The target is a DNA-binding helix-turn-helix protein from [Clostridium] leptum.

Target sequence: MKNLFGAILQELRKDHKITQKDLADILGVTSKTISNYETGSQFPDLLIIIKLAEYFDVNMDYLGGRTRISSKWETIEKGLEVNNLNLNLDDLLTLDNEDKKLIISFIKRLRKQKSYPQKNKNSI

Starting nanobody, numbered sequentially along the chain: QVQLQESGGGLVQPGGSLRLSCAASGSGGSMRNVGWYRQPPGKQREWVATINTSGRTFYADSVKGRFAISRDNAKNTVYLQMNDLKPEDTAVYYCNARIGRRGSWGQGTQVTVSS

Here is the predicted structure of the unmutated complex.
């Protein structure tokens, strides 16, 4: 199995726009150790992984590469209960890819119409 | 685009206190993970403190017990209360905040603790 953890860690760090030294400071390790984590030449112990999950506010399955959903399940459930719609994750996850693409395109269109066009008139 | 604005820096005597603020402007949404970093004169930037979306806080050993990070989600603002300031706390202080999927850095605010 590929070292998905190292790639995911690097993506998280770069998305936050912090350096390996910044992350090393946070974890109490060296910049070399962070580089080794990201390349897969060294793996962190469980306590470091838990600290990363807490620091980045992501679930541990995401860090392990078992899912592409980084948000904690409680946050996702609250987001899906808007206006008592009662949409559960199983309904969303069992759609085929074409139906998922349709829903994603609809969401993108609504976001342009409602919040972002009014607050940022020059946005996409 | 989101812009972060630090404020509250200044000149203070040793033992004094300052409160830094980091506020997000623009339409990008709520700040999630927010961290304070500092760059002392002639040195590399170092991490100071972080507060995550759930309000859990993390501190560098050098500031534990003296600094406190907090958030006001209604104002989309994070604060760094700095007490018992020492000359070695002199630095430009930067906030880094995740909004959506991406982090942003502020421009920095100078803190000078004169001996």
């Amino acid at each position: 199995m590929k070292n998905l953890f190292g790639a995911i860690l690097q993506e998280l760090r770069k998305d936050h726009k912090i350096t390996q030294k910044d992350l090393a400071d946070i974890l109490g390790v060296t910049s070399k150790t962070i580089s080794n984590y990201e390349t897969g030449s060294q793996f962190p112990d469980l306590l470091i992984i838990i600290k990363l999950a807490e620091y980045f506010d992501v679930n541990m399955d995401y860090l392990g590469g078992r899912t592409r959903i980084s948000s904690k399940w409680e946050t996702i459930e609250k987001g899906l209960e808007v206006n008592n719609l009662n949409l559960n994750l199983d309904d969303l996850l069992t759609l085929d890819n074409e139906d998922k693409k349709l829903i994603i395109s609809f969401i993108k269109r609504l976001r342009k119409q409602k919040s972002y066009p009014q607050k940022n008139k020059n946005s996409i | 685009q989101v812009q972060l604005q630090e404020s509250g820096g200044g000149l203070v005597q040793p033992g004094g206190s300052l409160r830094l603020s980091c506020a997000a402007s623009g339409s990008g949404g709520s700040m999630r993970n927010v961290g304070w970093y500092r760059q002392p004169p002639g040195k590399q930037r170092e991490w100071v403190a972080t507060i995550n979306t759930s309000g859990r806080t993390f501190y560098a050993d050098s500031v534990k017990g003296r600094f406190a990070i907090s958030r006001d989600n209604a104002k989309n603002t994070v604060y760094l209360q700095m007490n018992d300031l020492k000359p070695e706390d002199t630095a430009v202080y930067y906030c880094n905040a995740r909004i959506g999927r991406r982090g942003s850095w502020g421009q920095g605010t100078q803190v000078t603790v004169s001996s």

Every effect described here comes from a computer's assessment of a predicted complex, so neither the structures nor the outcomes are measured.

Round 1 makes p.Asn33Val in CDR1, and predicted binding stays about the same. Asn33 hydrogen-bonds to the backbone of target Tyr55, whereas valine rests against that residue. One contact may offset the other in this pose. The starting design remains the template, the best design so far.

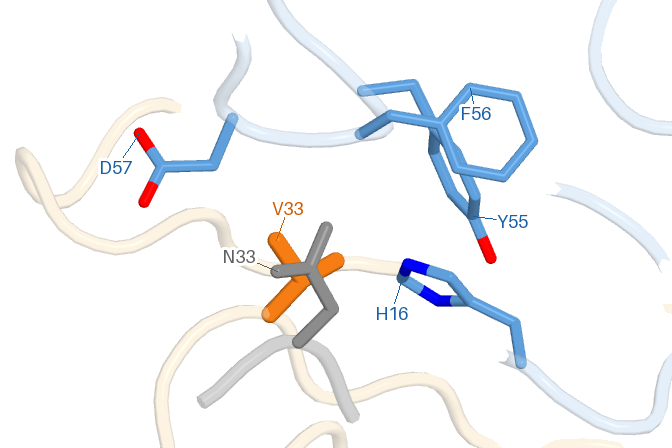
Close-up of p.Asn33Val, with the old side chain in gray, the new one in orange and target His16, Tyr55, Phe56 and Asp57 in blue. Dashes in these pictures mark polar contacts in a single prediction; only those that persist from model to model count as bonds in the text.

Round 2, p.Arg56Ser/p.Phe58Trp in CDR2, gives a better predicted binder, which becomes the template. Position 56 trades a salt bridge with target Glu54 for a hydrogen bond. Phe58 lies against Glu54 alone, while the larger tryptophan also reaches target Ile26 and Tyr55. The pose shifts, moving framework Tyr37 from target Asp22 and Tyr55 to His16 and Lys17. Broader packing plausibly helps, but the two mutations' contributions cannot be separated.

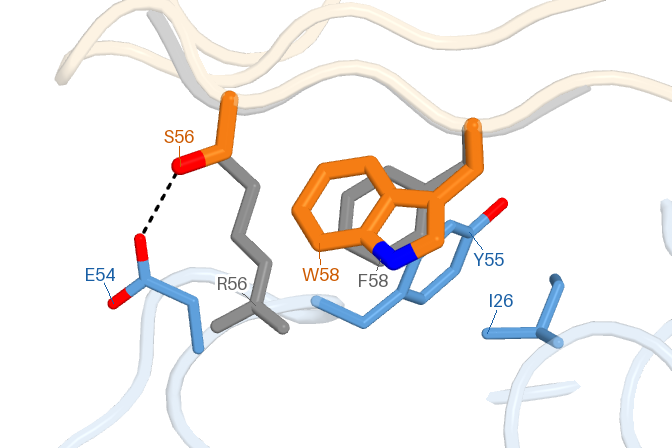
The p.Arg56Ser/p.Phe58Trp pair beside target Ile26, Glu54 and Tyr55, with the old binder laid onto the new pose.

With p.Arg98Val in CDR3, round 3, the modelled interaction gets stronger, and the mutation is carried forward. Arginine's hydrogen bond to target His16 gives way to compact nonpolar packing on that residue. The binder shifts again: its Arg32 loses a salt bridge to target Asp57, but framework Arg45 gains one to Asp22 and Trp47 settles against Asp25. The benefit may come from this reseating as much as from the valine contact.

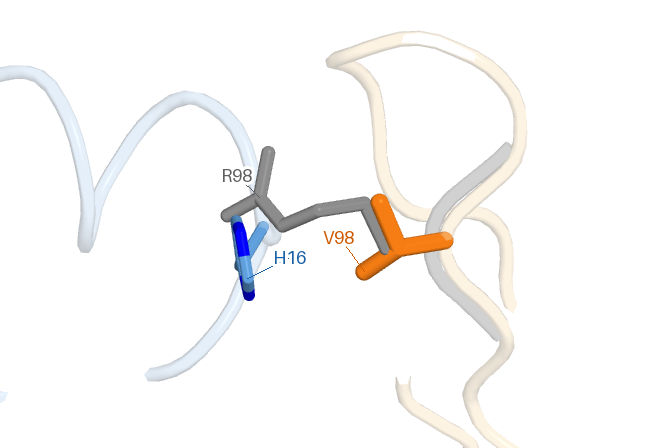
Target His16 and p.Arg98Val, with the old binder superposed on the new pose.

Round 4 tries p.Arg32Asn in CDR1, with essentially no predicted effect. Arg32 only grazes target Phe56 and Asp57 in this template, so little seems to be lost when asparagine makes no lasting contact. Arginine stays.

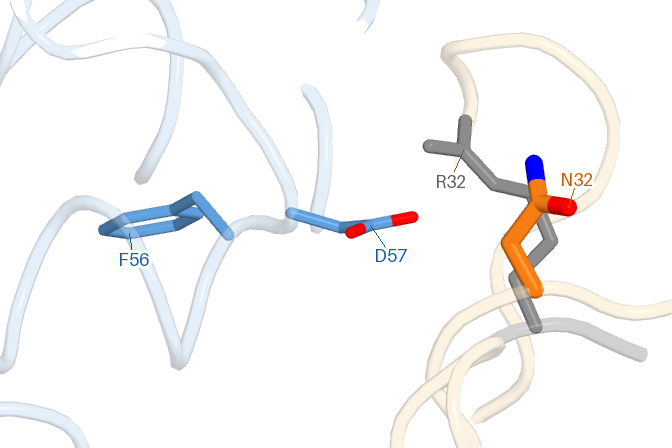
The p.Arg32Asn site near target Phe56 and Asp57.

In round 5, p.Asn52Leu in CDR2 is predicted to improve binding and joins the template. Asparagine hydrogen-bonds to the backbone of target Glu54, while leucine packs against both Glu54 and Tyr55. A tyrosine ring and a glutamate's methylene groups offer nonpolar surface, which probably suits leucine. Elsewhere, binder Arg32 regains its salt bridge and Gln44 and Arg45 engage target Lys21, though binder Asn33 and Thr50 lose some packing.

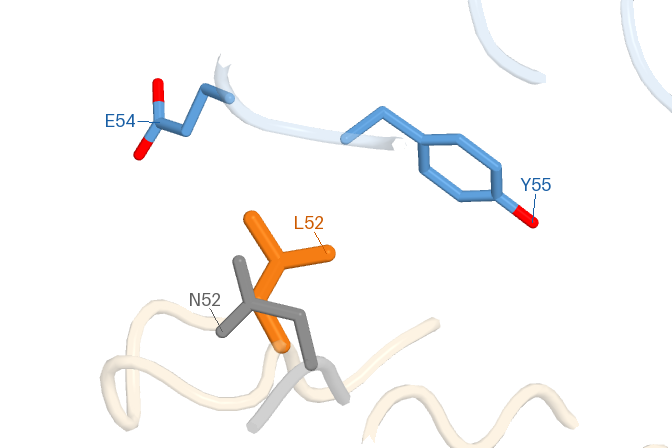
View of p.Asn52Leu against target Glu54 and Tyr55.

Round 6 combines p.Asn33Trp/p.Trp58Leu and underperforms badly in silico. The binder adopts a different pose, in which Trp33 gives up the hydrogen bond to Tyr55 and occupies the target patch formerly under Trp58: Ile26, Lys51, Glu54 and Tyr55. Leu58 merely brushes target Leu47. A tryptophan on that patch is apparently not enough when it comes from another loop, and the pair is dropped.

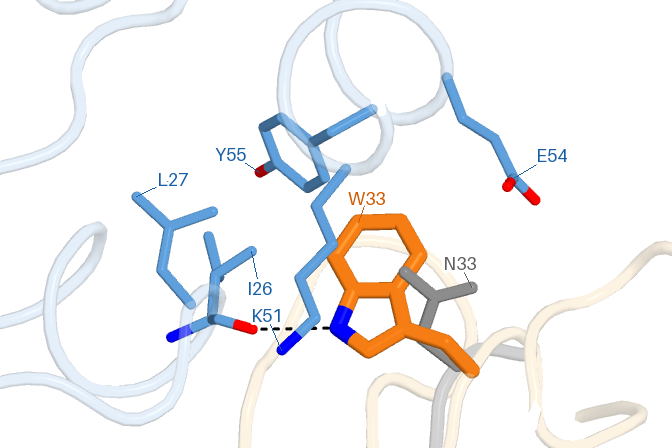
The p.Asn33Trp mutation among target Ile26, Leu27, Lys51, Glu54 and Tyr55, with the old binder laid onto the new pose.

Round 7's p.Leu52Val leaves the modelled interaction about as strong as before. Valine covers target Glu54 and Tyr55 as leucine does, and binder Thr50 recovers its contact with Tyr55. A smaller aliphatic group seems adequate, but the template keeps leucine.

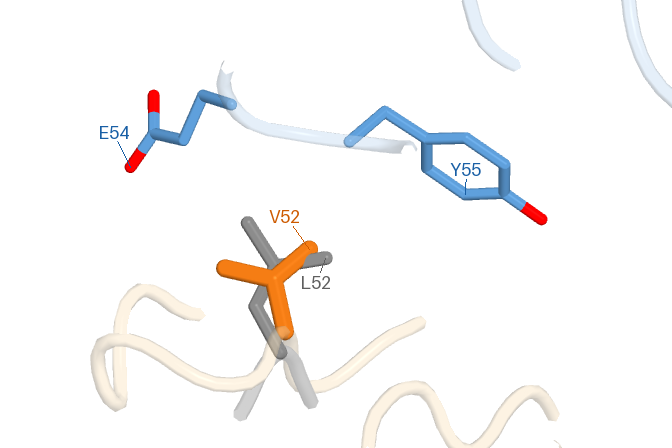
Target Glu54 and Tyr55 alongside p.Leu52Val.

Round 8 makes p.Leu52Arg, a poorer predicted binder that is not kept. Arginine retains leucine's packing and adds both a salt bridge to target Glu54 and a hydrogen bond to its backbone. However, it also brings positive charge close to target Lys72. That repulsion, along with the cost of stripping water from a charged group, may outweigh the new bonds.

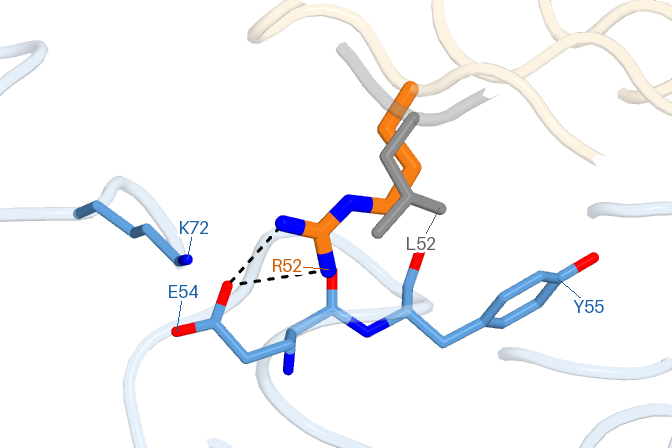
Close-up of p.Leu52Arg with target Glu54, Tyr55 and Lys72.

For p.Thr53Ile in CDR2, round 9, predicted binding hardly moves. Threonine is only just in reach of target Asp57, and isoleucine packs against it. Hydrocarbon beside a short, charged side chain probably earns little, and Thr53 remains.

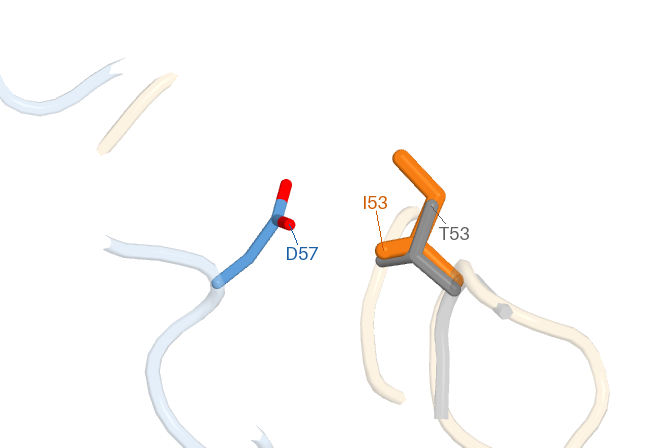
The p.Thr53Ile site next to target Asp57.

Round 10 introduces p.Trp58Glu/p.Asn96Lys, in CDR2 and CDR3, and the modelled interaction gets much weaker. Glu58 keeps none of tryptophan's contacts, and its charge is a poor match for a patch containing target Glu54. Lys96 preserves asparagine's hydrogen bond to the backbone of target His16 and adds packing on Ile18. The binder gains contacts at target Asp57 but loses framework hydrogen bonds to Lys21 and Asp25. Losing the indole is a likely cause, though this round alone cannot show it. Neither mutation is retained.

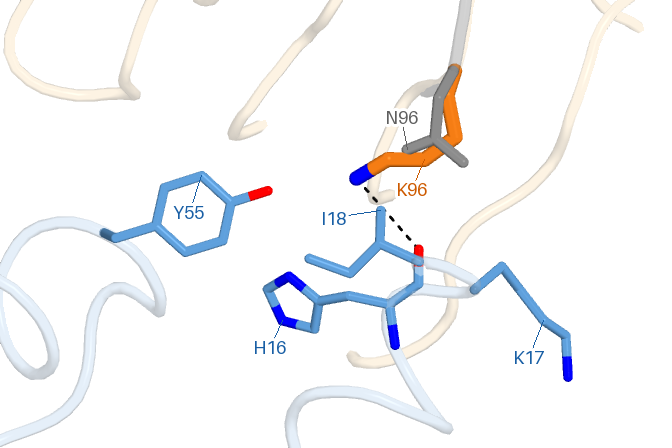
The p.Asn96Lys mutation with target His16, Lys17, Ile18 and Tyr55.

Round 11, p.Asn33Asp, is predicted to impair binding severely and is discarded. The hydrogen bond to the backbone of target Tyr55 disappears, leaving only glancing contact with His16, Tyr55 and Phe56. Aspartate has nearly asparagine's shape, but it is charged and cannot donate a hydrogen bond to a backbone carbonyl, which may explain the loss.

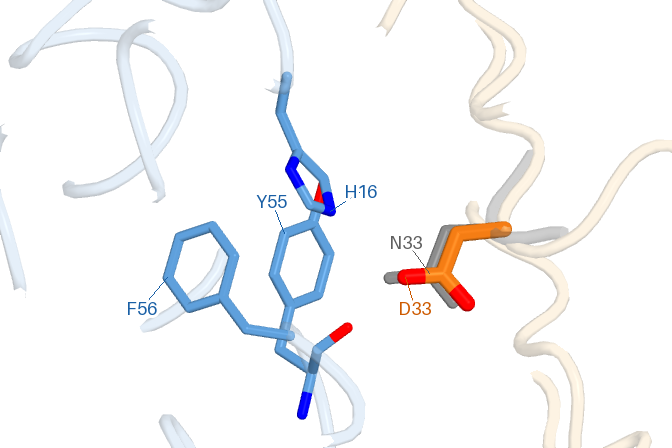
Target His16, Tyr55 and Phe56 around p.Asn33Asp.

In round 12, p.Asn33Phe/p.Asn96Lys yields a far poorer predicted binder, so the template stands. Phe33 leans on target His16 and Tyr55, and Lys96 on Ile18, but both asparagines' hydrogen bonds to the target backbone are gone. The added packing does not appear to replace those directional contacts.

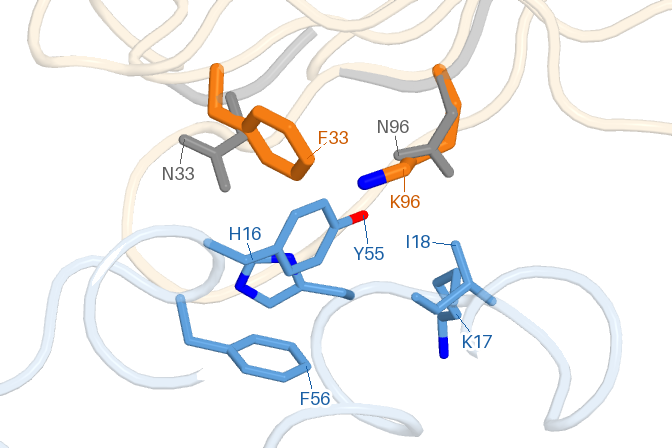
View of p.Asn33Phe/p.Asn96Lys with target His16, Lys17, Ile18, Tyr55 and Phe56.

Round 13 applies p.Asn33Val to the current template, where it underperforms heavily in silico and is rejected. Valine cannot make asparagine's hydrogen bond to target Tyr55, but the variant has no reliable predicted pose, so its contacts cannot explain the result. The same mutation is neutral in round 1, suggesting that the intervening changes make the design more dependent on Asn33.

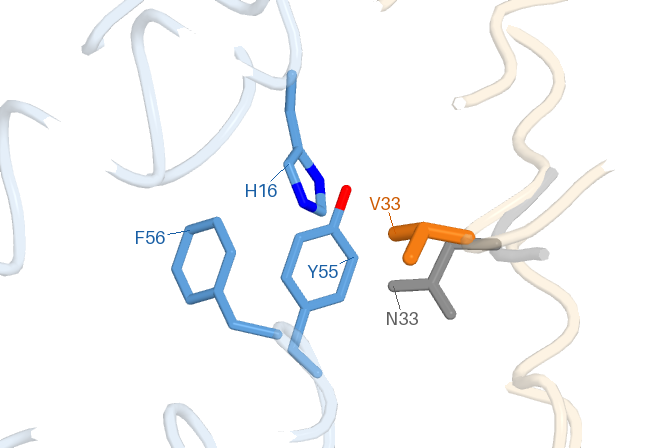
The p.Asn33Val variant laid onto the template's pose, near target His16, Tyr55 and Phe56.

With p.Leu52Gly in round 14, the modelled interaction gets weaker, and leucine stays. Removing the side chain removes the packing on target Glu54 and Tyr55. Binder Gln44, Trp47 and Trp58 also lose contacts with target Lys21, Asp25 and Ile26, respectively, so an aliphatic group here may help seat the wider interface.

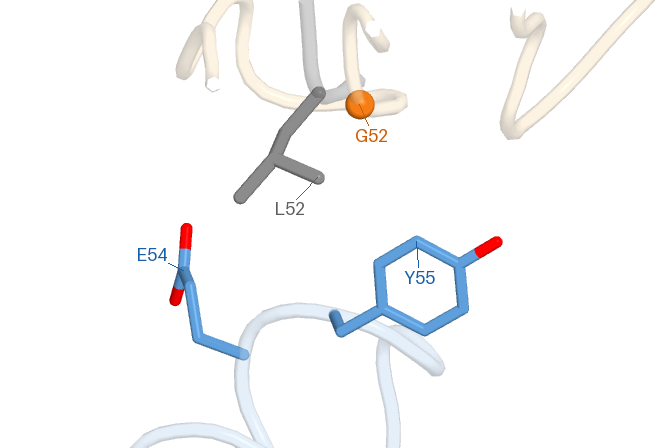
Close-up of p.Leu52Gly beside target Glu54 and Tyr55.

Round 15 tests p.Arg101Lys in CDR3, which performs on a par with the template in silico. Arginine's salt bridge to target Asp15 is replaced by faint contact with Asp15, His16 and Ile124. That bridge seems to contribute little, although arginine is kept.

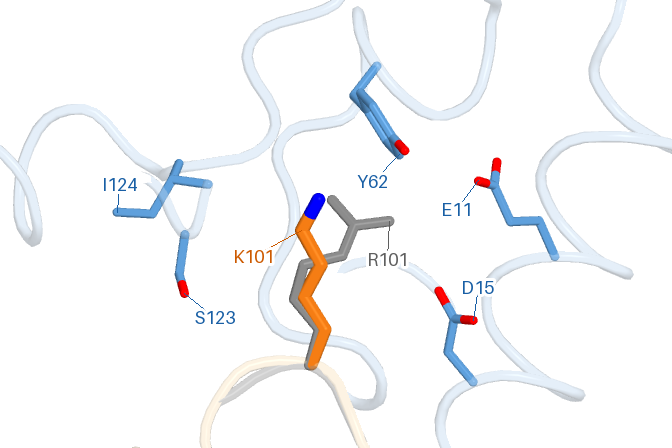
The p.Arg101Lys site with target Glu11, Asp15, Tyr62, Ser123 and Ile124.

Round 16 makes p.Asn96Lys alone, and predicted binding is about unchanged, so Asn96 stays. Lysine exchanges the hydrogen bond to the backbone of target His16 for packing on Ile18. This tolerance points to p.Trp58Glu and p.Asn33Phe as the main sources of the losses in rounds 10 and 12.

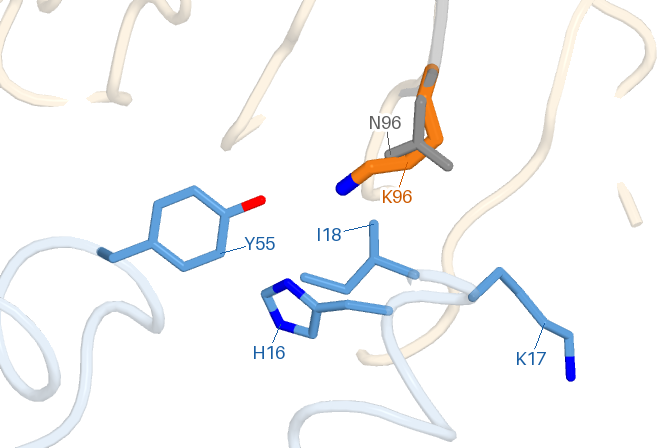
Target His16, Lys17, Ile18 and Tyr55 surrounding p.Asn96Lys.

The best design overall carries p.Asn52Leu/p.Arg56Ser/p.Phe58Trp/p.Arg98Val. It is a far better predicted binder than the starting nanobody, and its interface is modelled with confidence.

Final sequence: QVQLQESGGGLVQPGGSLRLSCAASGSGGSMRNVGWYRQPPGKQREWVATILTSGSTWYADSVKGRFAISRDNAKNTVYLQMNDLKPEDTAVYYCNAVIGRRGSWGQGTQVTVSS

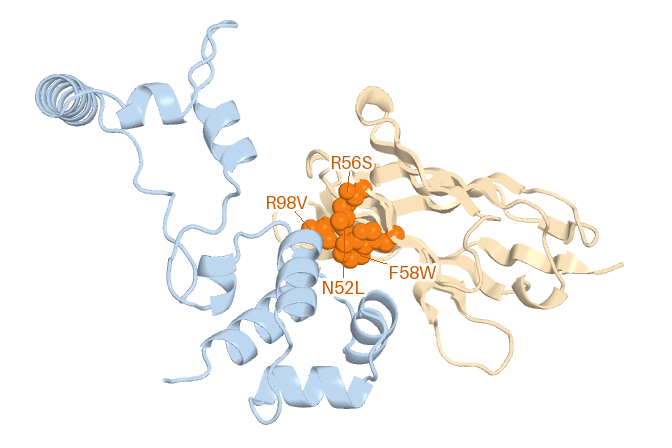
The whole final complex, with the target in pale blue, the binder in pale orange and the side chains that differ from the start as orange spheres.

Against this target, the predictions favor nonpolar coverage of the helical surface formed by Ile26, Lys51, Glu54 and Tyr55. On the binder, that means tryptophan at 58 and leucine or valine at 52. Ser56 hydrogen-bonds to target Glu54, though its own contribution is untested. The predictions also favor valine over arginine at 98, against target His16, and a neutral asparagine at 33 to bond with the backbone of target Tyr55.

Framework Tyr37, Gln44, Arg45 and Trp47 meet the target's helix from Lys21 to Ile26, while binder Gly103 and Trp105 bond to the backbone of target Asp15 and Lys17. None of these is varied, so their importance is unknown. Binder positions 32, 53, 96 and 101 each tolerate the one replacement tried.

The changes to avoid, as modelled, are replacing Asn33 in the improved design, removing the large aromatic at 58, and putting arginine or glycine at 52. An extra salt bridge does not guarantee stronger predicted binding here, and a mutation tolerated in one template needs rechecking once the pose moves.